# Binder replacements against a Steroidobacter acyl-CoA thioesterase

Target, the Steroidobacter acyl-CoA thioesterase: MSDTAPTNPTSEGVVTYVGVVHGVDCDLMGHLNTARYAAMYDSATWSMLNKLGFRWRADAPLGWVDVRNVIEYEREVPVDSAVRIVTRVKRVGEKSMTLLHELQTGDPWQRNSTFEAVLVQFDNVRRCSTRIPDEHRAEISKYL

Starting minibinder: FLEDLSGMLDPGSSYEEKRRRLEEEYDRMEREGASPREMRIARRFLEAAREMLDEFEEAERRREEEEQ

A model of the two together, with the target as the first chain:
Amino acid sequence: MSDTAPTNPTSEGVVTYVGVVHGVDCDLMGHLNTARYAAMYDSATWSMLNKLGFRWRADAPLGWVDVRNVIEYEREVPVDSAVRIVTRVKRVGEKSMTLLHELQTGDPWQRNSTFEAVLVQFDNVRRCSTRIPDEHRAEISKYL
Amino acid sequence: FLEDLSGMLDPGSSYEEKRRRLEEEYDRMEREGASPREMRIARRFLEAAREMLDEFEEAERRREEEEQ
Repeated sequence: MSDTAPTNPTSEGVVTYVGVVHGVDCDLMGHLNTARYAAMYDSATWSMLNKLGFRWRADAPLGWVDVRNVIEYEREVPVDSAVRIVTRVKRVGEKSMTLLHELQTGDPWQRNSTFEAVLVQFDNVRRCSTRIPDEHRAEISKYL
Repeated sequence: FLEDLSGMLDPGSSYEEKRRRLEEEYDRMEREGASPREMRIARRFLEAAREMLDEFEEAERRREEEEQ
């Protein structure tokens, strides 16, 4: 069977957040405020980690730590917009992965903002960064 | 109305339960007279939520199959 089989359901990534922008989420101009963008993107990152099977546990030997976060604001998001965030893996290195998130609104969905998150595999016992295990790398690579 | 939709994706419930609650909440909004604008927003939300739930459920099922 060809490699175009439906096992790759989106070329734009995985939906990792869905919400509606309410008045309390907005600045005085009626547009989504920067603190709320950050909160939505944080939620999307956790959702992606969960989808990858990296569910947080208090005593887990391995975890992920943020080392660089960059949000680009391209178009304002008005109050009462339905929003979604789609996430893909932009790259995976020896110890790190980079997630690329896109916040979208409208019909059709149009990009309003992007968020690049660099996360490092962390050894919770030794308290240092560590190589991404092959098992984790295999799962992450499904979303490149 | 729209705030209630945001809570439908809480962790801890099954994917089937989440879907059922989303559909019931949409139907409730319509019955209780949500405006056409509110209903358009809710439909857009539901479309995205259904996609998210489908993708997460499928990913979880694949991992469980790989462990067997």

All structures and effects on binding were computed rather than measured.

## Step 1: L2I+E3K

Binder Leu2 packed against target Val20, and binder Glu3 grazed target His22. Replacing both was predicted to be neutral, and the starting design was retained. Ile2 and Lys3 formed backbone hydrogen bonds with target His22 and Val20, respectively. Such bonds need no particular side chain, which may explain the indifference.

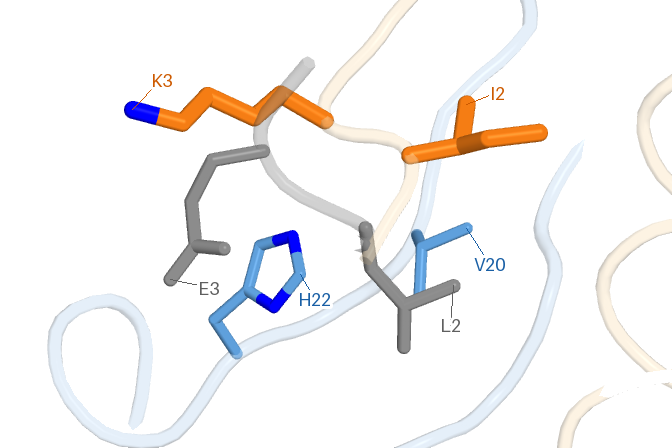
L2I+E3K near target Val20 and His22, with old side chains gray, new ones orange and target residues blue. The close-ups each come from a single predicted structure, whose polar contacts are dashed; the text counts only contacts that most of the models share.

## Step 2: S6E+R44L

Binder Ser6 had no stable contact. Binder Arg44, in helix 3, touched target Ala82, Gly106 and Trp109 and formed a salt bridge with Asp107. Computed binding went up, making this the best design so far. Glu6 lay against target Gly19, Val20 and His22, hydrogen-bonding to His22 and the Val20 backbone. Leu44 packed on target Asp107 and Trp109. Either the longer reach of glutamate or the nonpolar pairing of leucine with tryptophan could have been responsible.

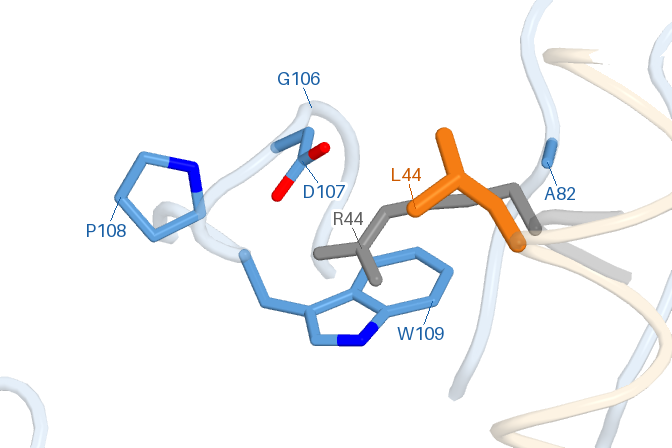
R44L beside target Ala82, Gly106, Asp107 and Trp109.

## Step 3: E6S+E32L

Binder Glu6, in helix 1, engaged target Gly19, Val20 and His22, whereas Glu32, in helix 2, had no lasting contact. The pair was predicted to be deleterious and was dropped. Ser6 kept only a hydrogen bond to target His22, and Leu32 made no contact. Serine was probably too short to replace glutamate, although E32L may have contributed.

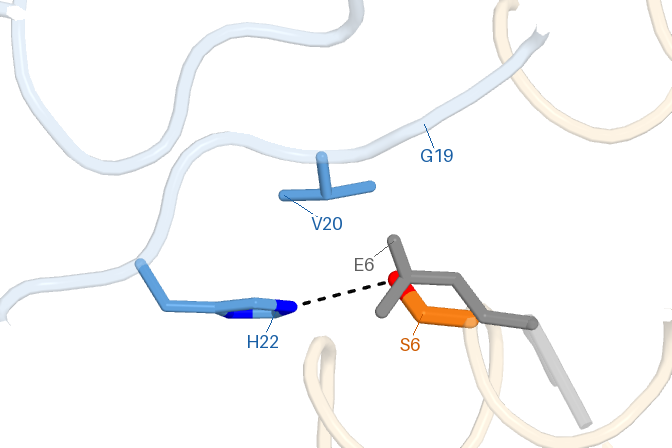
E6S beside target Gly19, Val20 and His22.

## Step 4: E3Y

In the best design so far, binder Glu3 rested against target His22. Tyrosine left computed binding essentially unchanged and was not adopted. It packed on the same histidine, suggesting that an aromatic ring added little in this loop.

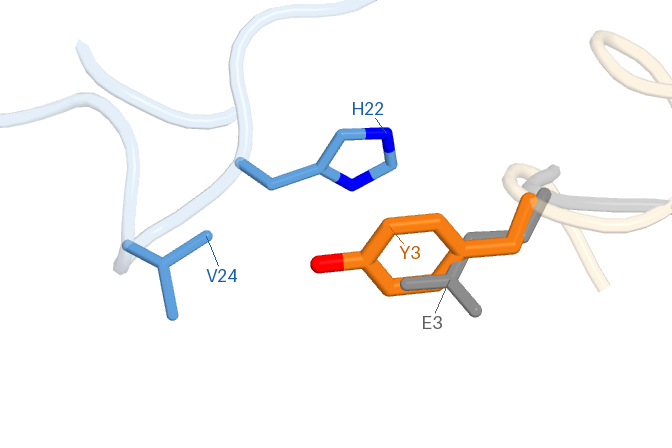
E3Y near target His22 and Val24.

## Step 5: E3Y+E55Q

Binder Glu3 touched target His22, while binder Glu55, in helix 3, packed on target Val14 and made a backbone hydrogen bond with Lys51. The combination was predicted to be beneficial, and both replacements were carried forward. Gln55 preserved those contacts and added hydrogen bonds to the backbone of target Gly13 and Val15. Because E3Y alone had been neutral, the gain probably came from glutamine, whose amide can donate hydrogen bonds that a carboxylate cannot.

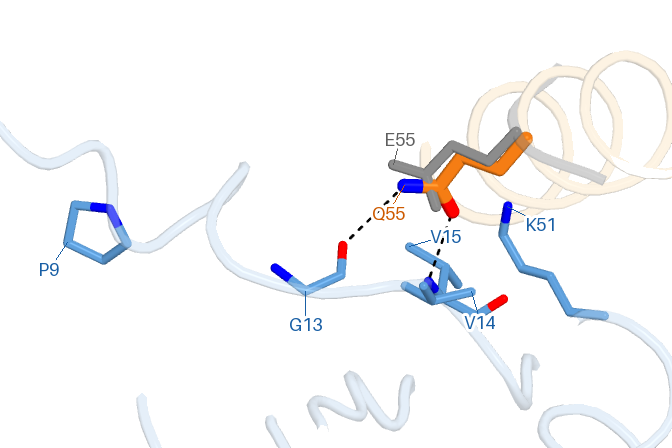
E55Q among target Gly13, Val14, Val15 and Lys51.

## Step 6: R37Y+M52V

Binder Arg37 formed a salt bridge with target Asp80, and binder Met52 lay across target Val15, Thr16 and Val18. Computed binding fell sharply, and the pair was rejected. The variant could not be placed reliably on the target, so its contacts were unknown. Short, branched valine may have failed to span the strand, but the tyrosine could also have been responsible.

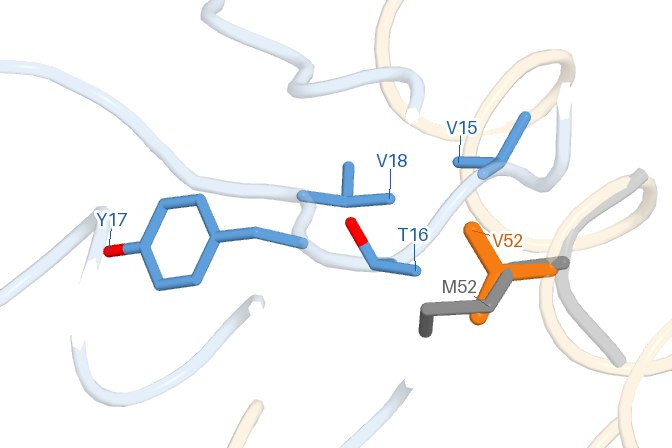
M52V, overlaid on the earlier design's pose, with target Val15, Thr16, Tyr17 and Val18.

## Step 7: M52F

Binder Met52, which covered target Val15, Thr16 and Val18, was replaced alone. Phenylalanine was predicted to be deleterious and was not kept. It touched the same residues, but farther along helix 3, binder Arg63 lost its hydrogen bond to target Lys51, and binder Glu66 its salt bridge with target Lys142. The rigid ring may have shifted the helix where flexible methionine had adapted to the surface.

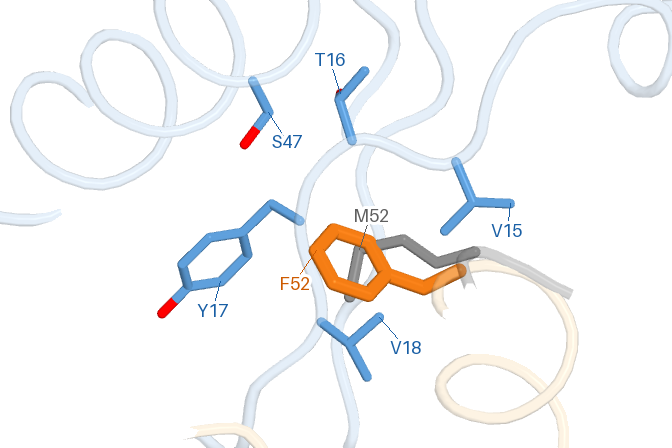
M52F against target Val15, Thr16 and Val18.

## Step 8: F45W

Binder Phe45 packed on target Val18 and Gly19. The replacement was predicted to be neutral and was set aside. Trp45 also reached target Val20, and binder Asp4 gained a salt bridge with target Arg36, but binder Tyr3 and Glu6 lost contacts with target His22 and Val20, respectively. Gains and losses apparently balanced.

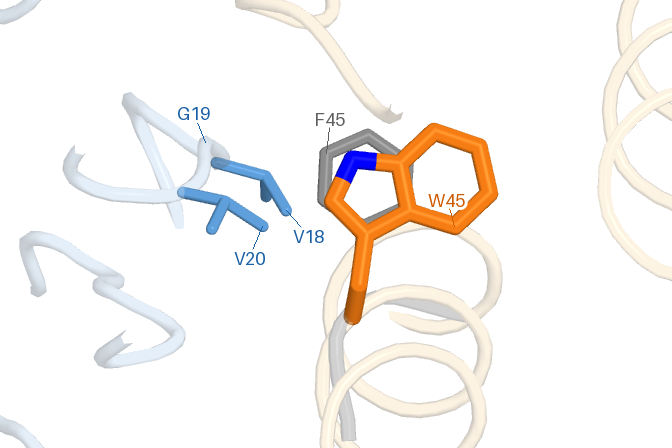
F45W over target Val18, Gly19 and Val20.

## Step 9: E6R+Q55K

Binder Glu6 hydrogen-bonded to target Val20 and His22, and binder Gln55 to target Gly13, Val15 and Lys51. Computed binding went down, so both original residues stayed. Arg6 left its site and paired with target Asp25, close to the like-charged Arg36. Lys55 retained only the backbone bond with target Lys51. Lost hydrogen bonds at either position could account for the decline.

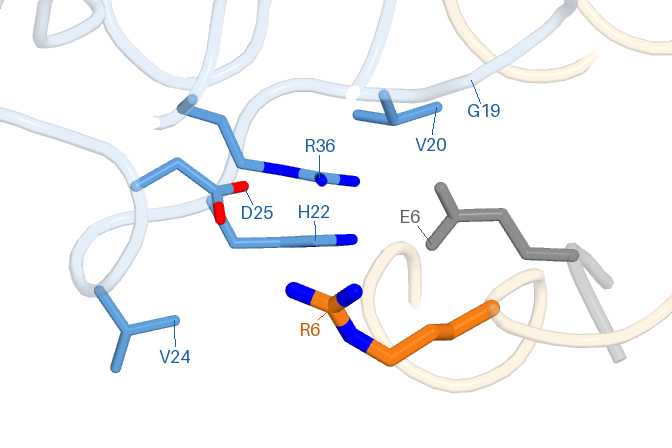
E6R near target Val20, His22, Asp25 and Arg36.

## Step 10: Q55M+E66M

Binder Gln55 bonded to the target backbone on either side of Val14, and binder Glu66 paired with target Lys142 near Glu139. The two methionines were predicted to be deleterious and were discarded. Met55 merely packed on target Val14, and Met66 had no stable partner. Both positions had lost polar interactions that a nonpolar side chain could not supply, so the cost could not be assigned to one.

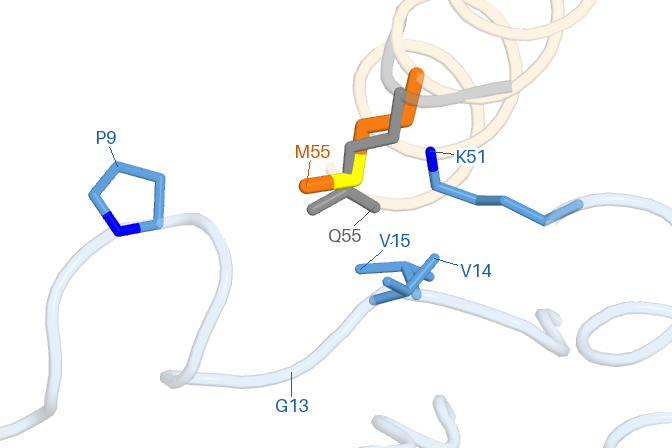
Q55M beside target Gly13, Val14, Val15 and Lys51.

## Step 11: E60I

Binder Glu60 formed a salt bridge with target Arg55. With isoleucine, computed binding stayed about level, and the best design so far stood. Ile60 made no persistent contact, implying that this ion pair contributed little.

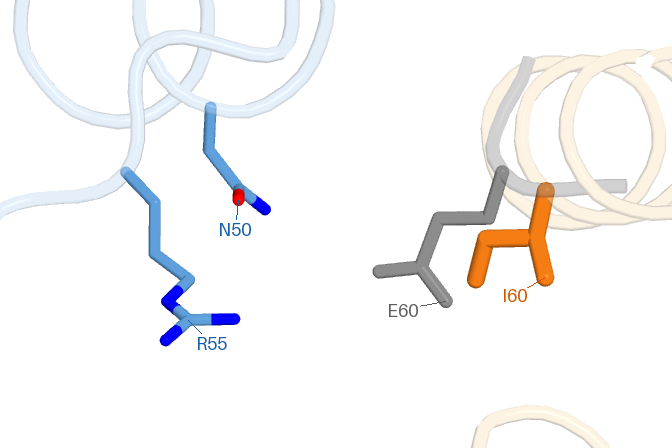
E60I near target Asn50 and Arg55.

## Step 12: F45M+M52Q

Binder Phe45 covered target Val18 and Gly19, and binder Met52 covered target Val15, Thr16 and Val18. This pair was predicted to be strongly deleterious and was rejected. Met45 kept the existing contacts and reached target Val20. Gln52 packed on target Val15 and bonded to its backbone, but no longer touched Thr16 or Val18. Binder Glu6 and Ile41 also lost contacts with target Val20. A polar amide probably suited the valine-rich strand poorly, though losing the ring at position 45 may have mattered too.

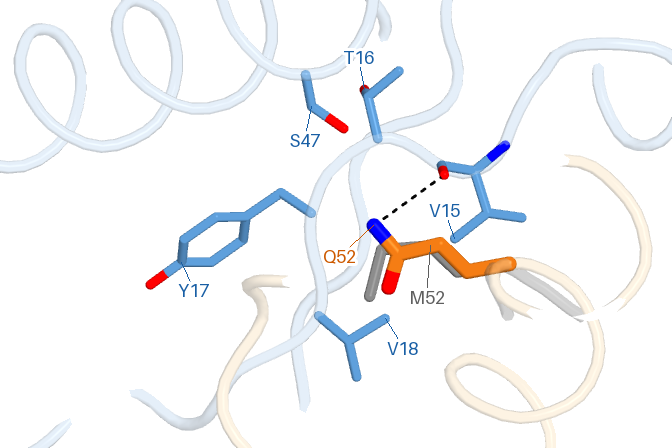
M52Q beside target Val15, Thr16 and Val18.

## Step 13: R37L

Binder Arg37 packed against target Asp80 and formed a salt bridge with it. Leucine was predicted to be beneficial, and the variant became the best design so far. Leu37 itself had no stable contact. Instead, binder Phe1 settled onto target Val20 and made backbone hydrogen bonds with His22 and Asp80, while binder Tyr3 and Glu6 stopped packing on that histidine. The benefit was probably indirect, with removal of the long arginine making room for the binder's N-terminus.

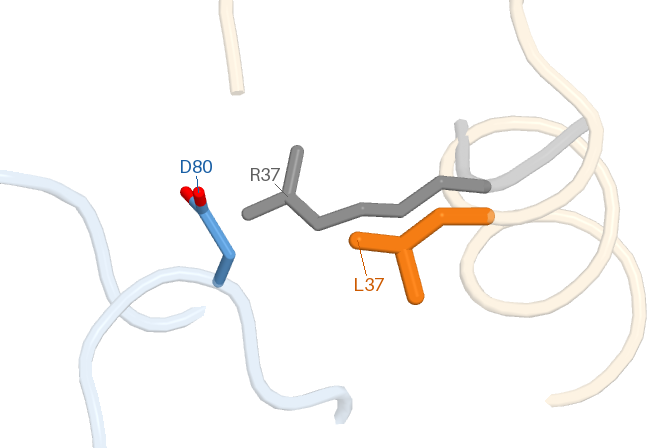
R37L near target Asp80.

## Step 14: F56Q

Binder Phe56 touched target Val14, Ser47 and Lys51. Computed binding barely moved, and the replacement was not adopted. Gln56 contacted only target Lys51, but binder Met52 gained packing on target Thr16 and Tyr17, which may have compensated.

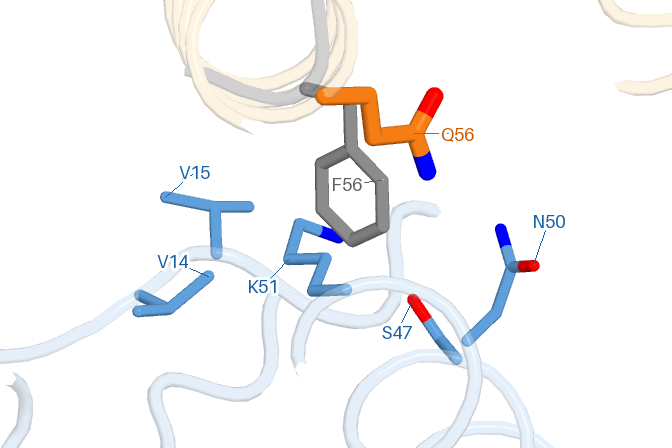
F56Q near target Val14, Ser47 and Lys51.

## Step 15: I41T

Binder Ile41 packed on target Val20 and Asp80. Threonine lowered computed binding, so isoleucine remained. Thr41 touched target Val20 and Ala82 and hydrogen-bonded to the Asp80 backbone, but binder Phe1 lost its hold on the target. The smaller, more polar side chain may have supported the neighboring N-terminus less well.

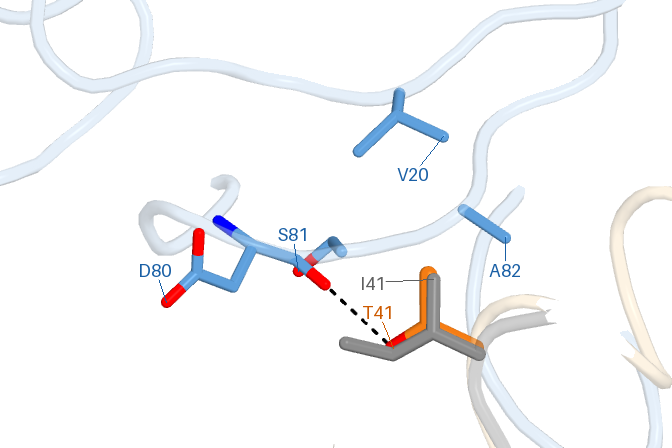
I41T among target Val20, Asp80 and Ala82.

## Step 16: I41T+F56Q

Binder Ile41, on target Val20 and Asp80, was replaced together with binder Phe56, on target Val14, Ser47 and Lys51. The combination was predicted to be deleterious and was dropped. Thr41 made the same contacts as in step 15, binder Phe1 again disengaged, and Gln56 only brushed target Ser47 and Lys51. The single replacements pointed to I41T as the likely cause.

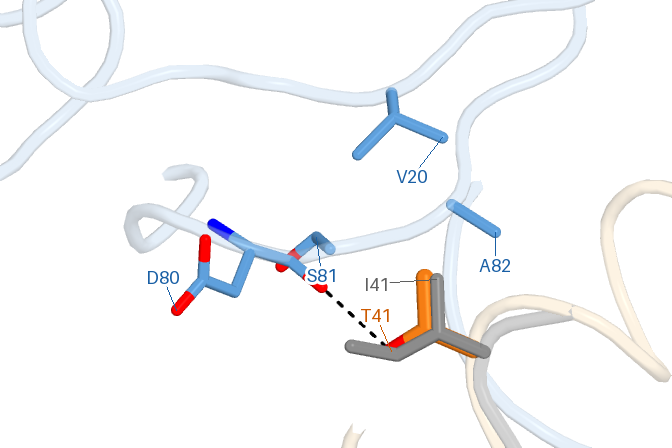
I41T, in the double variant, with target Val20, Asp80 and Ala82.

## Step 17: E6L+I41Y

Binder Glu6 hydrogen-bonded to target Val20 and His22, and binder Ile41 packed on that same valine and on target Asp80. A large drop in computed binding followed, and neither replacement was kept. No reliable binding arrangement emerged. Leucine could not reproduce the glutamate's hydrogen bonds, and tyrosine may have been too bulky, but these explanations could not be separated.

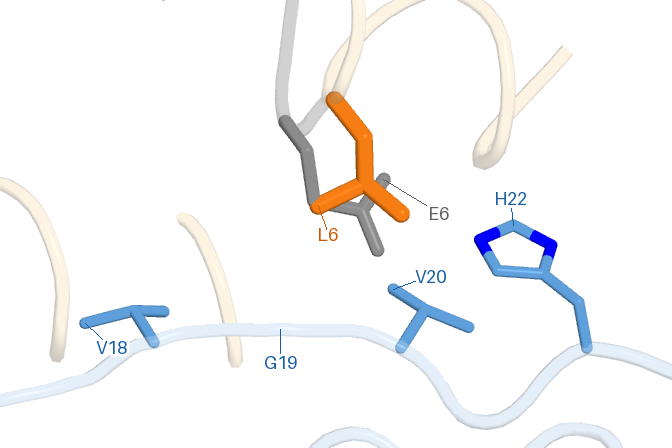
E6L, overlaid on the earlier design's pose, with target Gly19, Val20 and His22.

## Step 18: A49S+Q68N

Binder Ala49 lightly touched target Val18, and the C-terminal binder Gln68 had no stable contact. The pair was predicted to be deleterious and was not retained. Both positions contacted the target much as before, yet binder Phe1 lost its interactions. The local contacts did not explain this result.

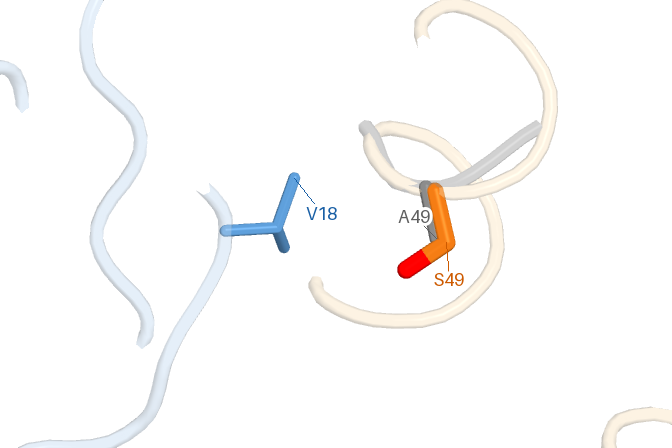
A49S near target Val18.

## Overall design and target preferences

The best design overall came from step 13 and carried E3Y+S6E+R37L+R44L+E55Q. Its interface was confidently modelled, and its computed binding was far above that of the starting design.

Final sequence: FLYDLEGMLDPGSSYEEKRRRLEEEYDRMEREGASPLEMRIARLFLEAAREMLDQFEEAERRREEEEQ

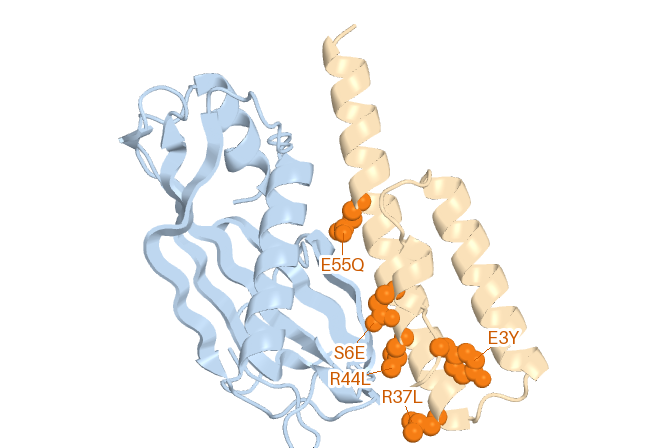
The final complex, with the target pale blue, the binder pale orange and side chains differing from the start as orange spheres.

The predictions favored a nonpolar face on binder helix 3, laid along the target strand from Val14 to Val20. Flexible methionine was preferred at binder position 52, isoleucine at 41, and phenylalanine or tryptophan at 45. Binder Leu44 and Ala48 covered target Trp109, although neither was tested alone.

Around this core, the predictions favored side chains that hydrogen-bonded to the target backbone: glutamine at binder position 55 for target Gly13 and Val15, and probably glutamate at 6 for target Val20 and His22. Leucine outperformed arginine at binder position 37, apparently by letting Phe1 reach the target. Salt bridges were not always needed, since those at binder positions 37 and 60 were dispensable, and binder positions 3 and 56 tolerated change.

The predictions disfavored phenylalanine at binder position 52 and threonine at 41. On evidence from paired replacements only, they also argued against valine or glutamine at 52, tyrosine at 41, and giving up the hydrogen bonds at 6 and 55.